# Designing an antibody against a YcxB-like protein

A tryptophan on a helix near the target's C-terminus is the landmark of this site, with a loop on either side. The target is a YcxB-like protein domain-containing protein from Streptomonospora, possibly just one domain of it, and the binder is an antibody Fv. Every structure and outcome here comes from computation, not measurement.

Target: MAWSAQEDGRQYEDAYRLQEIVGRRWLVMWGPASRRFWGFHRGPVLMAPLAAPTAPQLRDAITEAERWLPPSPH

Starting design: VH: QVQLVQSGAEVAKPGTSVKLSCKASGYDLADRIMQWVKQRPGQGLEWIGTIFAKFNIIGYAQKFQGKATLTADKSSKTVYMHLSSLASEDSAVYYCARDDNYDDFTMEYWGQGTSVTVSS VL: DIVMTQSHLSMSTSLGDPVSITCKASQDVRNNLAWYQQKPGQSPRRLIYSESNRTIGVPDRFTGSGAGTDFTFTISSVQAEDLAVYYCQQGQFMTPTFGGGTKLEIK

Computed backbone of the complex, before any changes:
Amino acid sequence: MAWSAQEDGRQYEDAYRLQEIVGRRWLVMWGPASRRFWGFHRGPVLMAPLAAPTAPQLRDAITEAERWLPPSPH
Amino acid sequence: QVQLVQSGAEVAKPGTSVKLSCKASGYDLADRIMQWVKQRPGQGLEWIGTIFAKFNIIGYAQKFQGKATLTADKSSKTVYMHLSSLASEDSAVYYCARDDNYDDFTMEYWGQGTSVTVSS
Amino acid sequence: DIVMTQSHLSMSTSLGDPVSITCKASQDVRNNLAWYQQKPGQSPRRLIYSESNRTIGVPDRFTGSGAGTDFTFTISSVQAEDLAVYYCQQGQFMTPTFGGGTKLEIK
Repeated sequence: MAWSAQEDGRQYEDAYRLQEIVGRRWLVMWGPASRRFWGFHRGPVLMAPLAAPTAPQLRDAITEAERWLPPSPH
Repeated sequence: QVQLVQSGAEVAKPGTSVKLSCKASGYDLADRIMQWVKQRPGQGLEWIGTIFAKFNIIGYAQKFQGKATLTADKSSKTVYMHLSSLASEDSAVYYCARDDNYDDFTMEYWGQGTSVTVSS
Repeated sequence: DIVMTQSHLSMSTSLGDPVSITCKASQDVRNNLAWYQQKPGQSPRRLIYSESNRTIGVPDRFTGSGAGTDFTFTISSVQAEDLAVYYCQQGQFMTPTFGGGTKLEIK
């Protein structure tokens, strides 16, 4: 199935902006096949990757997930 | 009335898999965390994992990574736990449980338990 | 993971006498501690949450105390129906953990 940057350019841009917001504890990516934004926690491996159809929804999920985890060290 | 009703007992051969269910009623499944707990015969309680369907957040105890997989079907108000590569140590009663609020991760409402027996 | 230790596998008491069960956490869990009762063949029942709050319907003879790493569960006057295994559990973050359990026996 063909993909073009013109069709998904906004989603890649939204993922990049969200990456800046959530910081380095997360890896944020757009999944063109799944049509989902993905969040991969870079710390402990106890949590499955997060997925949401929009960047704001992924941001909300990351915010909730951060409440579940111990505070980040310095 | 909050109720958690679990699927019936399972007998399975080593190396196979089973899928257990926990059907929630009396609340919106998406709005509360659901926990899964294992208890081997004559032994204590052991946390397996947690699912929060609202945000699709799922976490597992390290021991159960790759062993247990949690999924939710919001329309049927059911959470599923898939257990893979069954061995004798997987013979246990498995409980689903829910908090009454999410300020902490305690378990007020419990399902009745599902017995899994792995035998050759 | 936070390790919860109940140092006694079993404890004996007489009907009508008090009993205390202890639980120690490997690190500070503040007041995020619950106590569960489990009778043979039954699901666990939460008796105490947030260290000292009784779940609705739990008799006053059941109390919880402590903070941080050291916690105590007390039955002020043991009744026959209190014969069970008692578990502590910390719930501070998403990885809750249970103590090994303490079986209450009557002599």

Binder residues carry H: for the heavy chain or L: for the light chain, and target residues have no prefix. Numbering is sequential along each chain and follows no antibody scheme. The landmark is Trp68.

## The heavy chain along the target helix

In CDR-H2, H:Phe55 lies against Asp60, Ala61 and Glu64, while H:Ile57 touches Met47, Leu50, Glu64, Ala65 and Trp68. Do H:F55Q and H:I57L together do anything to binding at all?

Yes, they are predicted to weaken it, and the starting design stays. The variant has no reliable placement on the target. Glutamine gives up a flat hydrophobic face and leucine moves the side chain's branch point, so either might loosen the fit.

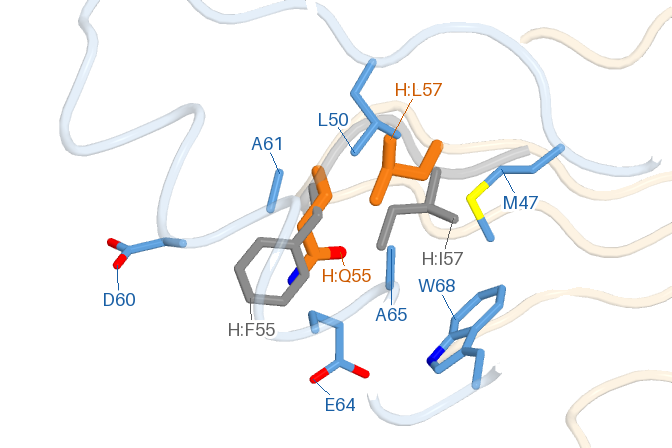
H:F55Q and H:I57L are overlaid on the earlier pose near Met47, Leu50, Asp60, Ala61, Glu64, Ala65 and Trp68, with old side chains gray, new ones orange and target residues blue. Throughout, dashed lines are the polar contacts of just the one model drawn; the text counts only contacts that most of the models share.

H:Ile33 in CDR-H1 rests on Trp68, and H:Phe52 in CDR-H2 meets both Glu64 and Trp68. Judge the variant with H:I33W and H:F52V: does binding to the target drop?

Yes, it drops in the prediction, and no trustworthy pose emerges. One side chain grows while the other shrinks, so the cause is unclear, though tryptophan may be too bulky here.

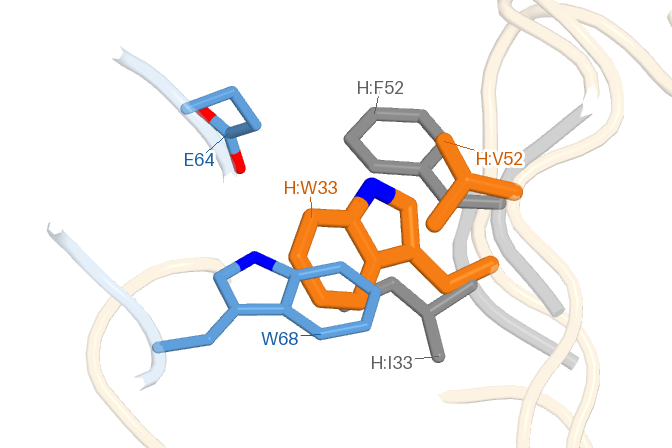
H:I33W and H:F52V are laid onto the earlier pose beside Glu64 and Trp68.

Is H:I33Y, which replaces that same isoleucine against Trp68, harmful or helpful by itself?

Harmful, the prediction suggests, and the complex is too uncertain for its contacts to be read. With H:Phe52 still in place, a second ring next to Trp68 may lack room.

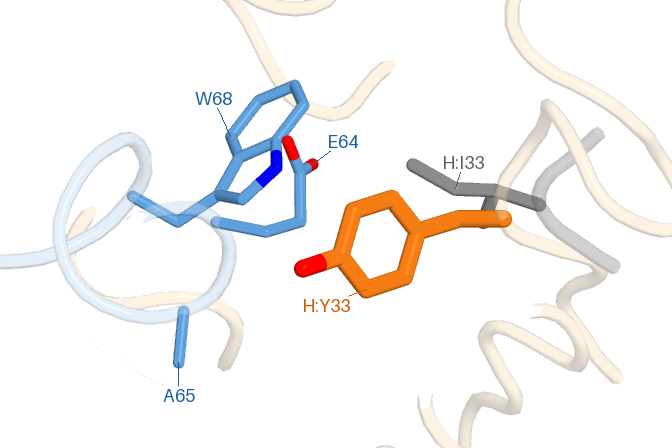
H:I33Y is shown with Glu64, Ala65 and Trp68.

H:Ile57 bridges the target's helix, Leu50 on a strand and Met47 in a loop. What does H:I57P do to binding?

It weakens predicted binding, leaving no dependable pose. Proline has less reach and restricts the backbone. That could disturb the neighboring H:Ile58 and H:Tyr60, whose main chain hydrogen-bonds to that of Ala48 and Leu46, respectively.

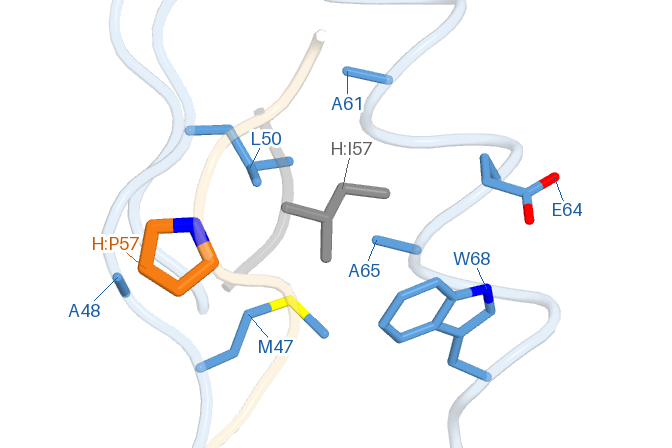
H:I57P is overlaid on the earlier pose among Met47, Ala48, Leu50, Ala61, Glu64, Ala65 and Trp68.

The ring of H:Phe52 presses on Glu64 and Trp68. Does removing it with H:F52G do anything to binding at all?

Yes, it greatly strengthens predicted binding, and this variant becomes the best design so far. H:Gly52 only grazes Trp68, so new contacts at this position do not explain the gain. Perhaps the ring obstructed the helix, or glycine lets CDR-H2 take a better shape.

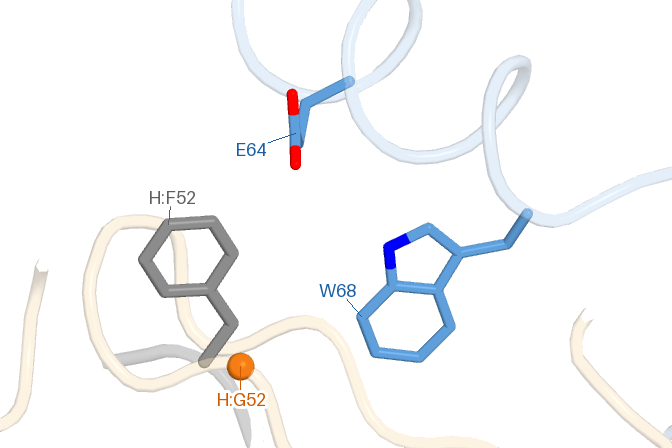
H:F52G is shown beside Glu64 and Trp68.

## Both chains around Trp68

With H:Gly52 carried forward, consider H:Ile33, which starts out against Trp68, and L:Phe93 in CDR-L3, which covers Trp68, Leu69, Pro70 and Pro71. Judge the variant with H:I33Y and L:F93Y: does binding drop?

No, predicted binding climbs, and both edits join the best design so far. H:Tyr33 lies against Trp68 and hydrogen-bonds to Glu64, while L:Tyr93 keeps the phenylalanine's partners. H:Ile58 gains packing on Ala48, and H:Thr50 and H:Ile57 lose theirs on Trp68.

Tyrosine suits this spot chemically, offering a ring to the tryptophan and a hydroxyl to the glutamate. Since H:I33Y fared worse alongside H:Phe52, the glycine may have made room for it. The light-chain edit arrives at the same time, however, so neither tyrosine can take sole credit.

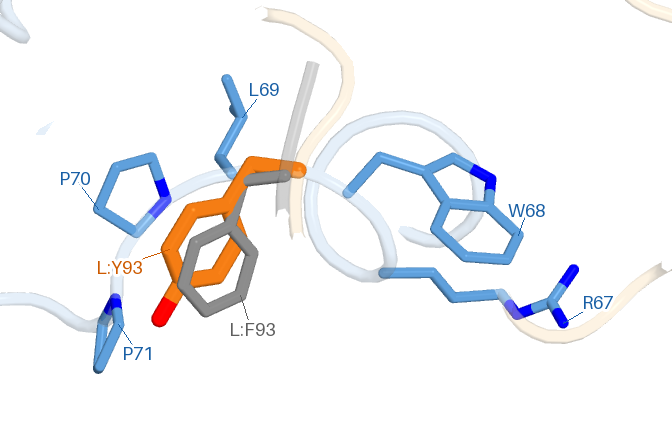
L:F93Y is shown with Arg67, Trp68, Leu69, Pro70 and Pro71.

H:Phe55 sits on Asp60, Ala61 and Glu64, and L:Tyr93 spans Trp68 through Pro71. Is combining H:F55K with L:Y93M harmful or helpful?

Very harmful, by prediction, with no convincing pose. Lysine might seem a match for the two acidic residues, but this variant removes an aromatic ring at each end of the site, and the two effects cannot be separated.

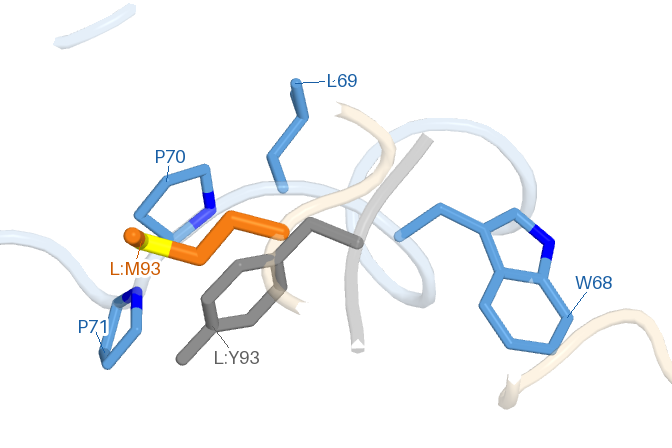
L:Y93M is laid onto the earlier pose next to Trp68, Leu69, Pro70 and Pro71.

H:Asp103 in CDR-H3 just brushes Trp68. L:Met94 touches Trp68 and Leu69 and makes a main-chain hydrogen bond with Trp68. What do H:D103T and L:M94L do to binding?

They weaken it in the model, so neither is kept. H:Thr103 remains marginal. L:Leu94 retains the hydrogen bond and packing with Trp68 but trades Leu69 for Val45. Elsewhere, H:Tyr33 gains a hydrogen bond to Trp68 and H:Tyr102 settles against Glu64.

These contacts do not readily explain the decline. Methionine's flexible chain may fit better, or the aspartate may support its own loop.

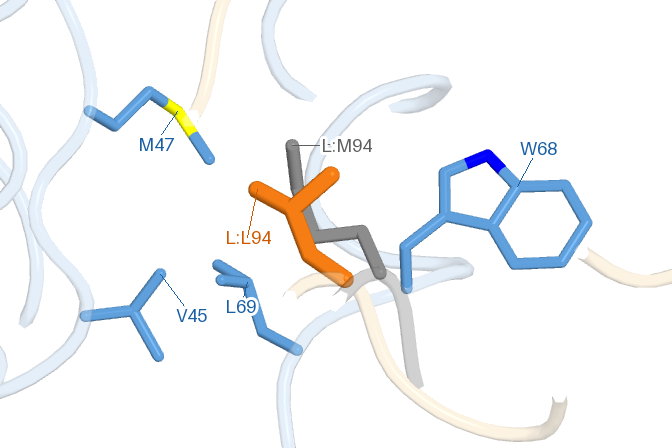
L:M94L is shown with Val45, Met47, Trp68 and Leu69.

## The loops flanking the target helix

H:Gly59 in CDR-H2 makes slight contact with Leu46 and Met47, as H:Tyr102 does with Arg67 and Trp68. Do H:G59Q and H:Y102F do anything to binding at all?

Yes, they sharply weaken predicted binding, and the pose becomes unreliable. Position 59 lies between the two residues that hydrogen-bond to the target loop's backbone, where a side chain could get in the way. The lost tyrosine hydroxyl may also matter.

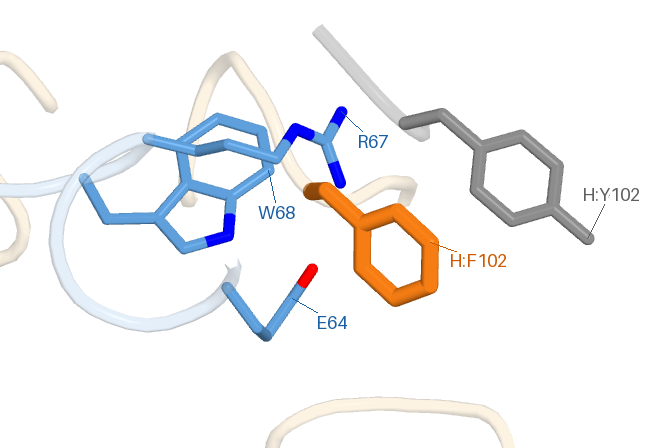
H:Y102F is overlaid on the earlier pose near Glu64, Arg67 and Trp68.

Return to H:Phe55, against Asp60, Ala61 and Glu64, and L:Tyr93, against Trp68 and the loop that follows it. Judge the variant with H:F55N and L:Y93M: does binding drop?

Yes, it drops steeply in the prediction, with no credible placement. Small, polar asparagine is a poor substitute for a broad ring, but L:Y93M is shared with the lysine variant and could account for both results.

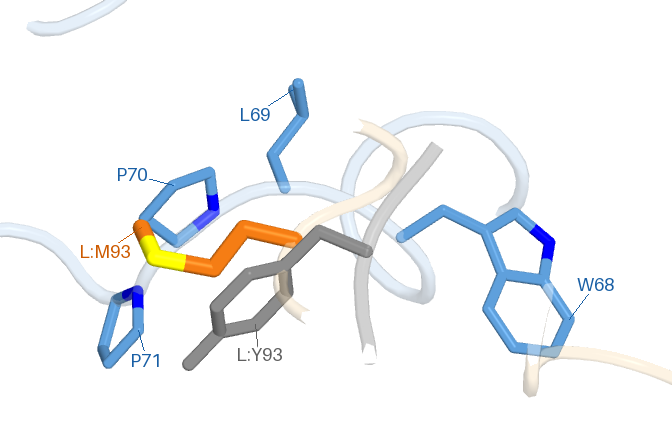
L:Y93M is superimposed on the earlier pose with Trp68, Leu69, Pro70 and Pro71.

L:Thr95 in CDR-L3 rests against Val45. Is L:T95P harmful or helpful?

Strongly harmful, according to the model, which finds no firm pose. Proline removes a hydroxyl and a backbone NH and would sit directly before another proline. This may reshape the loop that presents L:Tyr93 and L:Met94 to Trp68.

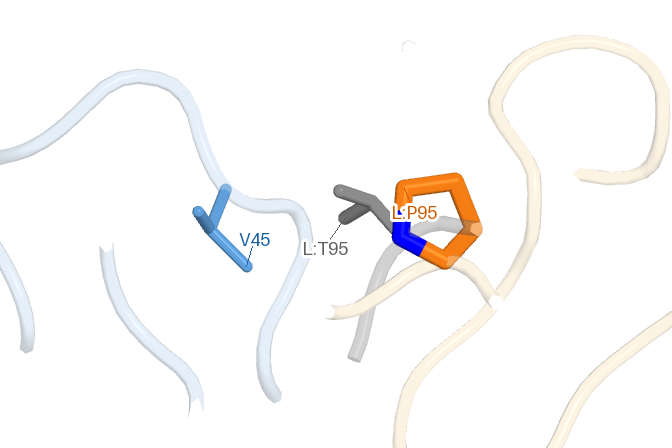
L:T95P is shown next to Val45.

H:Tyr33 hydrogen-bonds to Glu64 and leans on Trp68, while H:Gly59 skims Leu46 and Met47. What do H:Y33V and H:G59R do to binding?

They weaken computed binding severely, and the binder's position is left uncertain. Valine cannot make the tyrosine's hydrogen bond, and arginine brings bulk and charge to a hydrophobic loop. Either could be responsible.

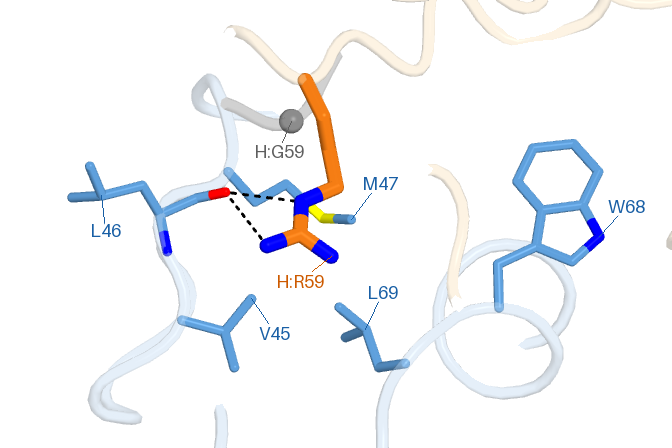
H:G59R is shown among Val45, Leu46, Met47, Trp68 and Leu69.

Does H:G59E alone, replacing the glycine beside Leu46 and Met47, do anything to binding at all?

Yes, predicted binding falls a long way, again without a dependable pose. Here the loss belongs to position 59. Variants with neutral, positive and negative side chains there have all fared much worse, which suggests a problem of space or backbone shape more than charge. Only glutamate is tested in isolation, though.

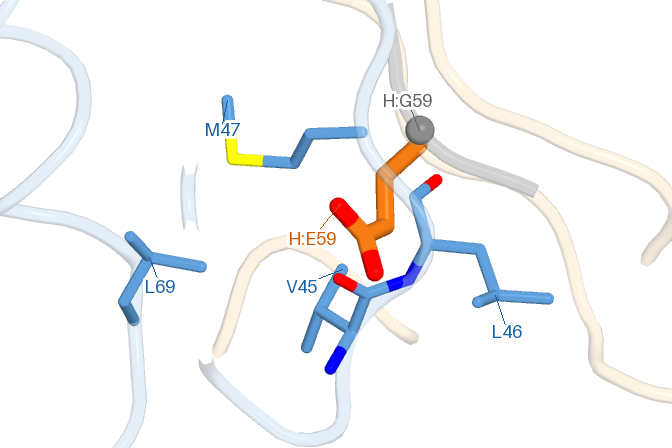
H:G59E is laid onto the earlier pose near Val45, Leu46, Met47 and Leu69.

H:Phe105 in CDR-H3 contacts Trp68, and L:Met94 holds its backbone while touching both Trp68 and Leu69. Judge the variant with H:F105W and L:M94D: does binding drop?

Yes, a large drop is predicted, and no pose can be trusted. Aspartate would put a charge against hydrophobic side chains, and the larger tryptophan might crowd Trp68. Their shares of the loss are unknown.

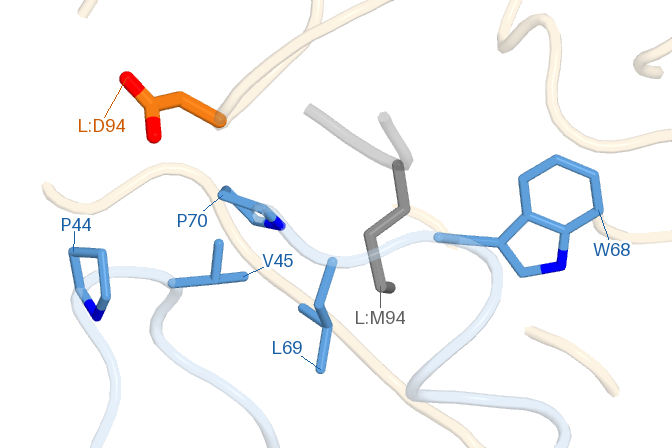
L:M94D is overlaid on the earlier pose with Pro44, Val45, Trp68, Leu69 and Pro70.

L:Tyr93 lies across Trp68, Leu69, Pro70 and Pro71. Is L:Y93M harmful or helpful on its own?

Very harmful, the prediction indicates, with no reliable complex. Aromatic rings pack well against tryptophan and proline, and a flexible methionine probably cannot replace that flat surface. This edit alone is enough to explain the losses in the H:F55K and H:F55N variants, so they say little about position 55.

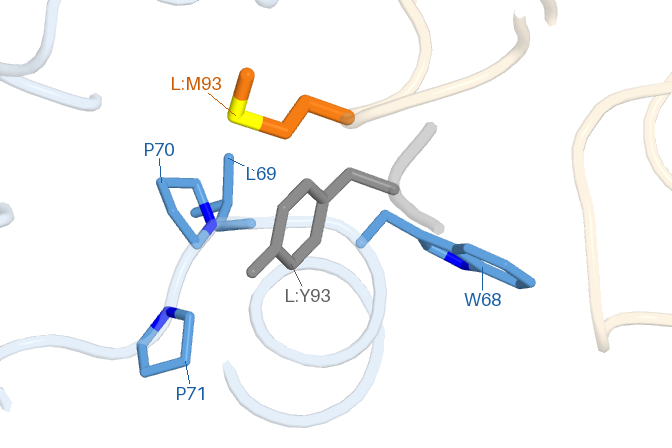
L:Y93M is shown beside Trp68, Leu69, Pro70 and Pro71.

## What this target wants

The best design overall carries H:F52G, H:I33Y and L:F93Y. It is predicted to bind far better than the start, with a moderately confident interface.

Final design: VH: QVQLVQSGAEVAKPGTSVKLSCKASGYDLADRYMQWVKQRPGQGLEWIGTIGAKFNIIGYAQKFQGKATLTADKSSKTVYMHLSSLASEDSAVYYCARDDNYDDFTMEYWGQGTSVTVSS VL: DIVMTQSHLSMSTSLGDPVSITCKASQDVRNNLAWYQQKPGQSPRRLIYSESNRTIGVPDRFTGSGAGTDFTFTISSVQAEDLAVYYCQQGQYMTPTFGGGTKLEIK

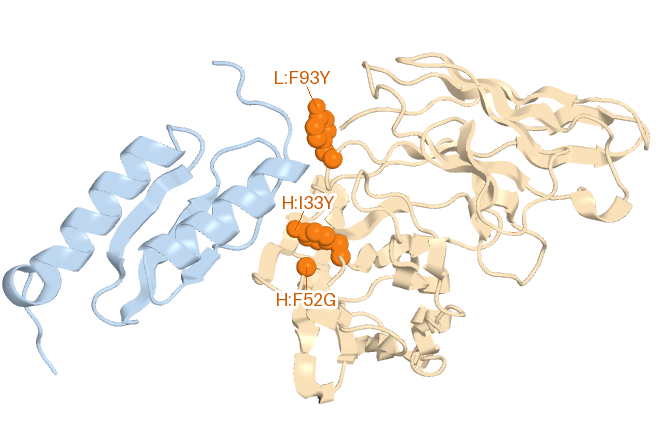
The whole final complex is shown with the target pale blue, the binder pale orange and side chains that differ from the start as orange spheres.

The predictions favor surrounding Trp68 with aromatic and hydrophobic side chains: H:Tyr33, H:Phe105, L:Tyr93 and L:Met94. An aromatic ring at L:93 covers Pro70 and Pro71 as well. Tyrosine at H:33 reaches Glu64, but is favored only in the design that also has H:Gly52 and L:Tyr93. Glycine at H:52 gives the clearest single gain.

Along the helix, the modelled interface uses the hydrophobic H:Phe55 and H:Ile57, although position 55 is never changed alone. Main-chain hydrogen bonds join H:Ile58 to Ala48, H:Tyr60 to Leu46 and L:Met94 to Trp68. The framework residues H:Gln62 and H:Gln65 lie against Leu46, and L:Thr95 meets Val45.

The predictions argue against long side chains in place of H:Gly59, proline at H:57 or L:95, and methionine at L:93. Less certainly, they disfavor a charge at L:94. Overall, they favor flat rings and hydrophobic packing around the tryptophan, with glycines leaving room for a close approach.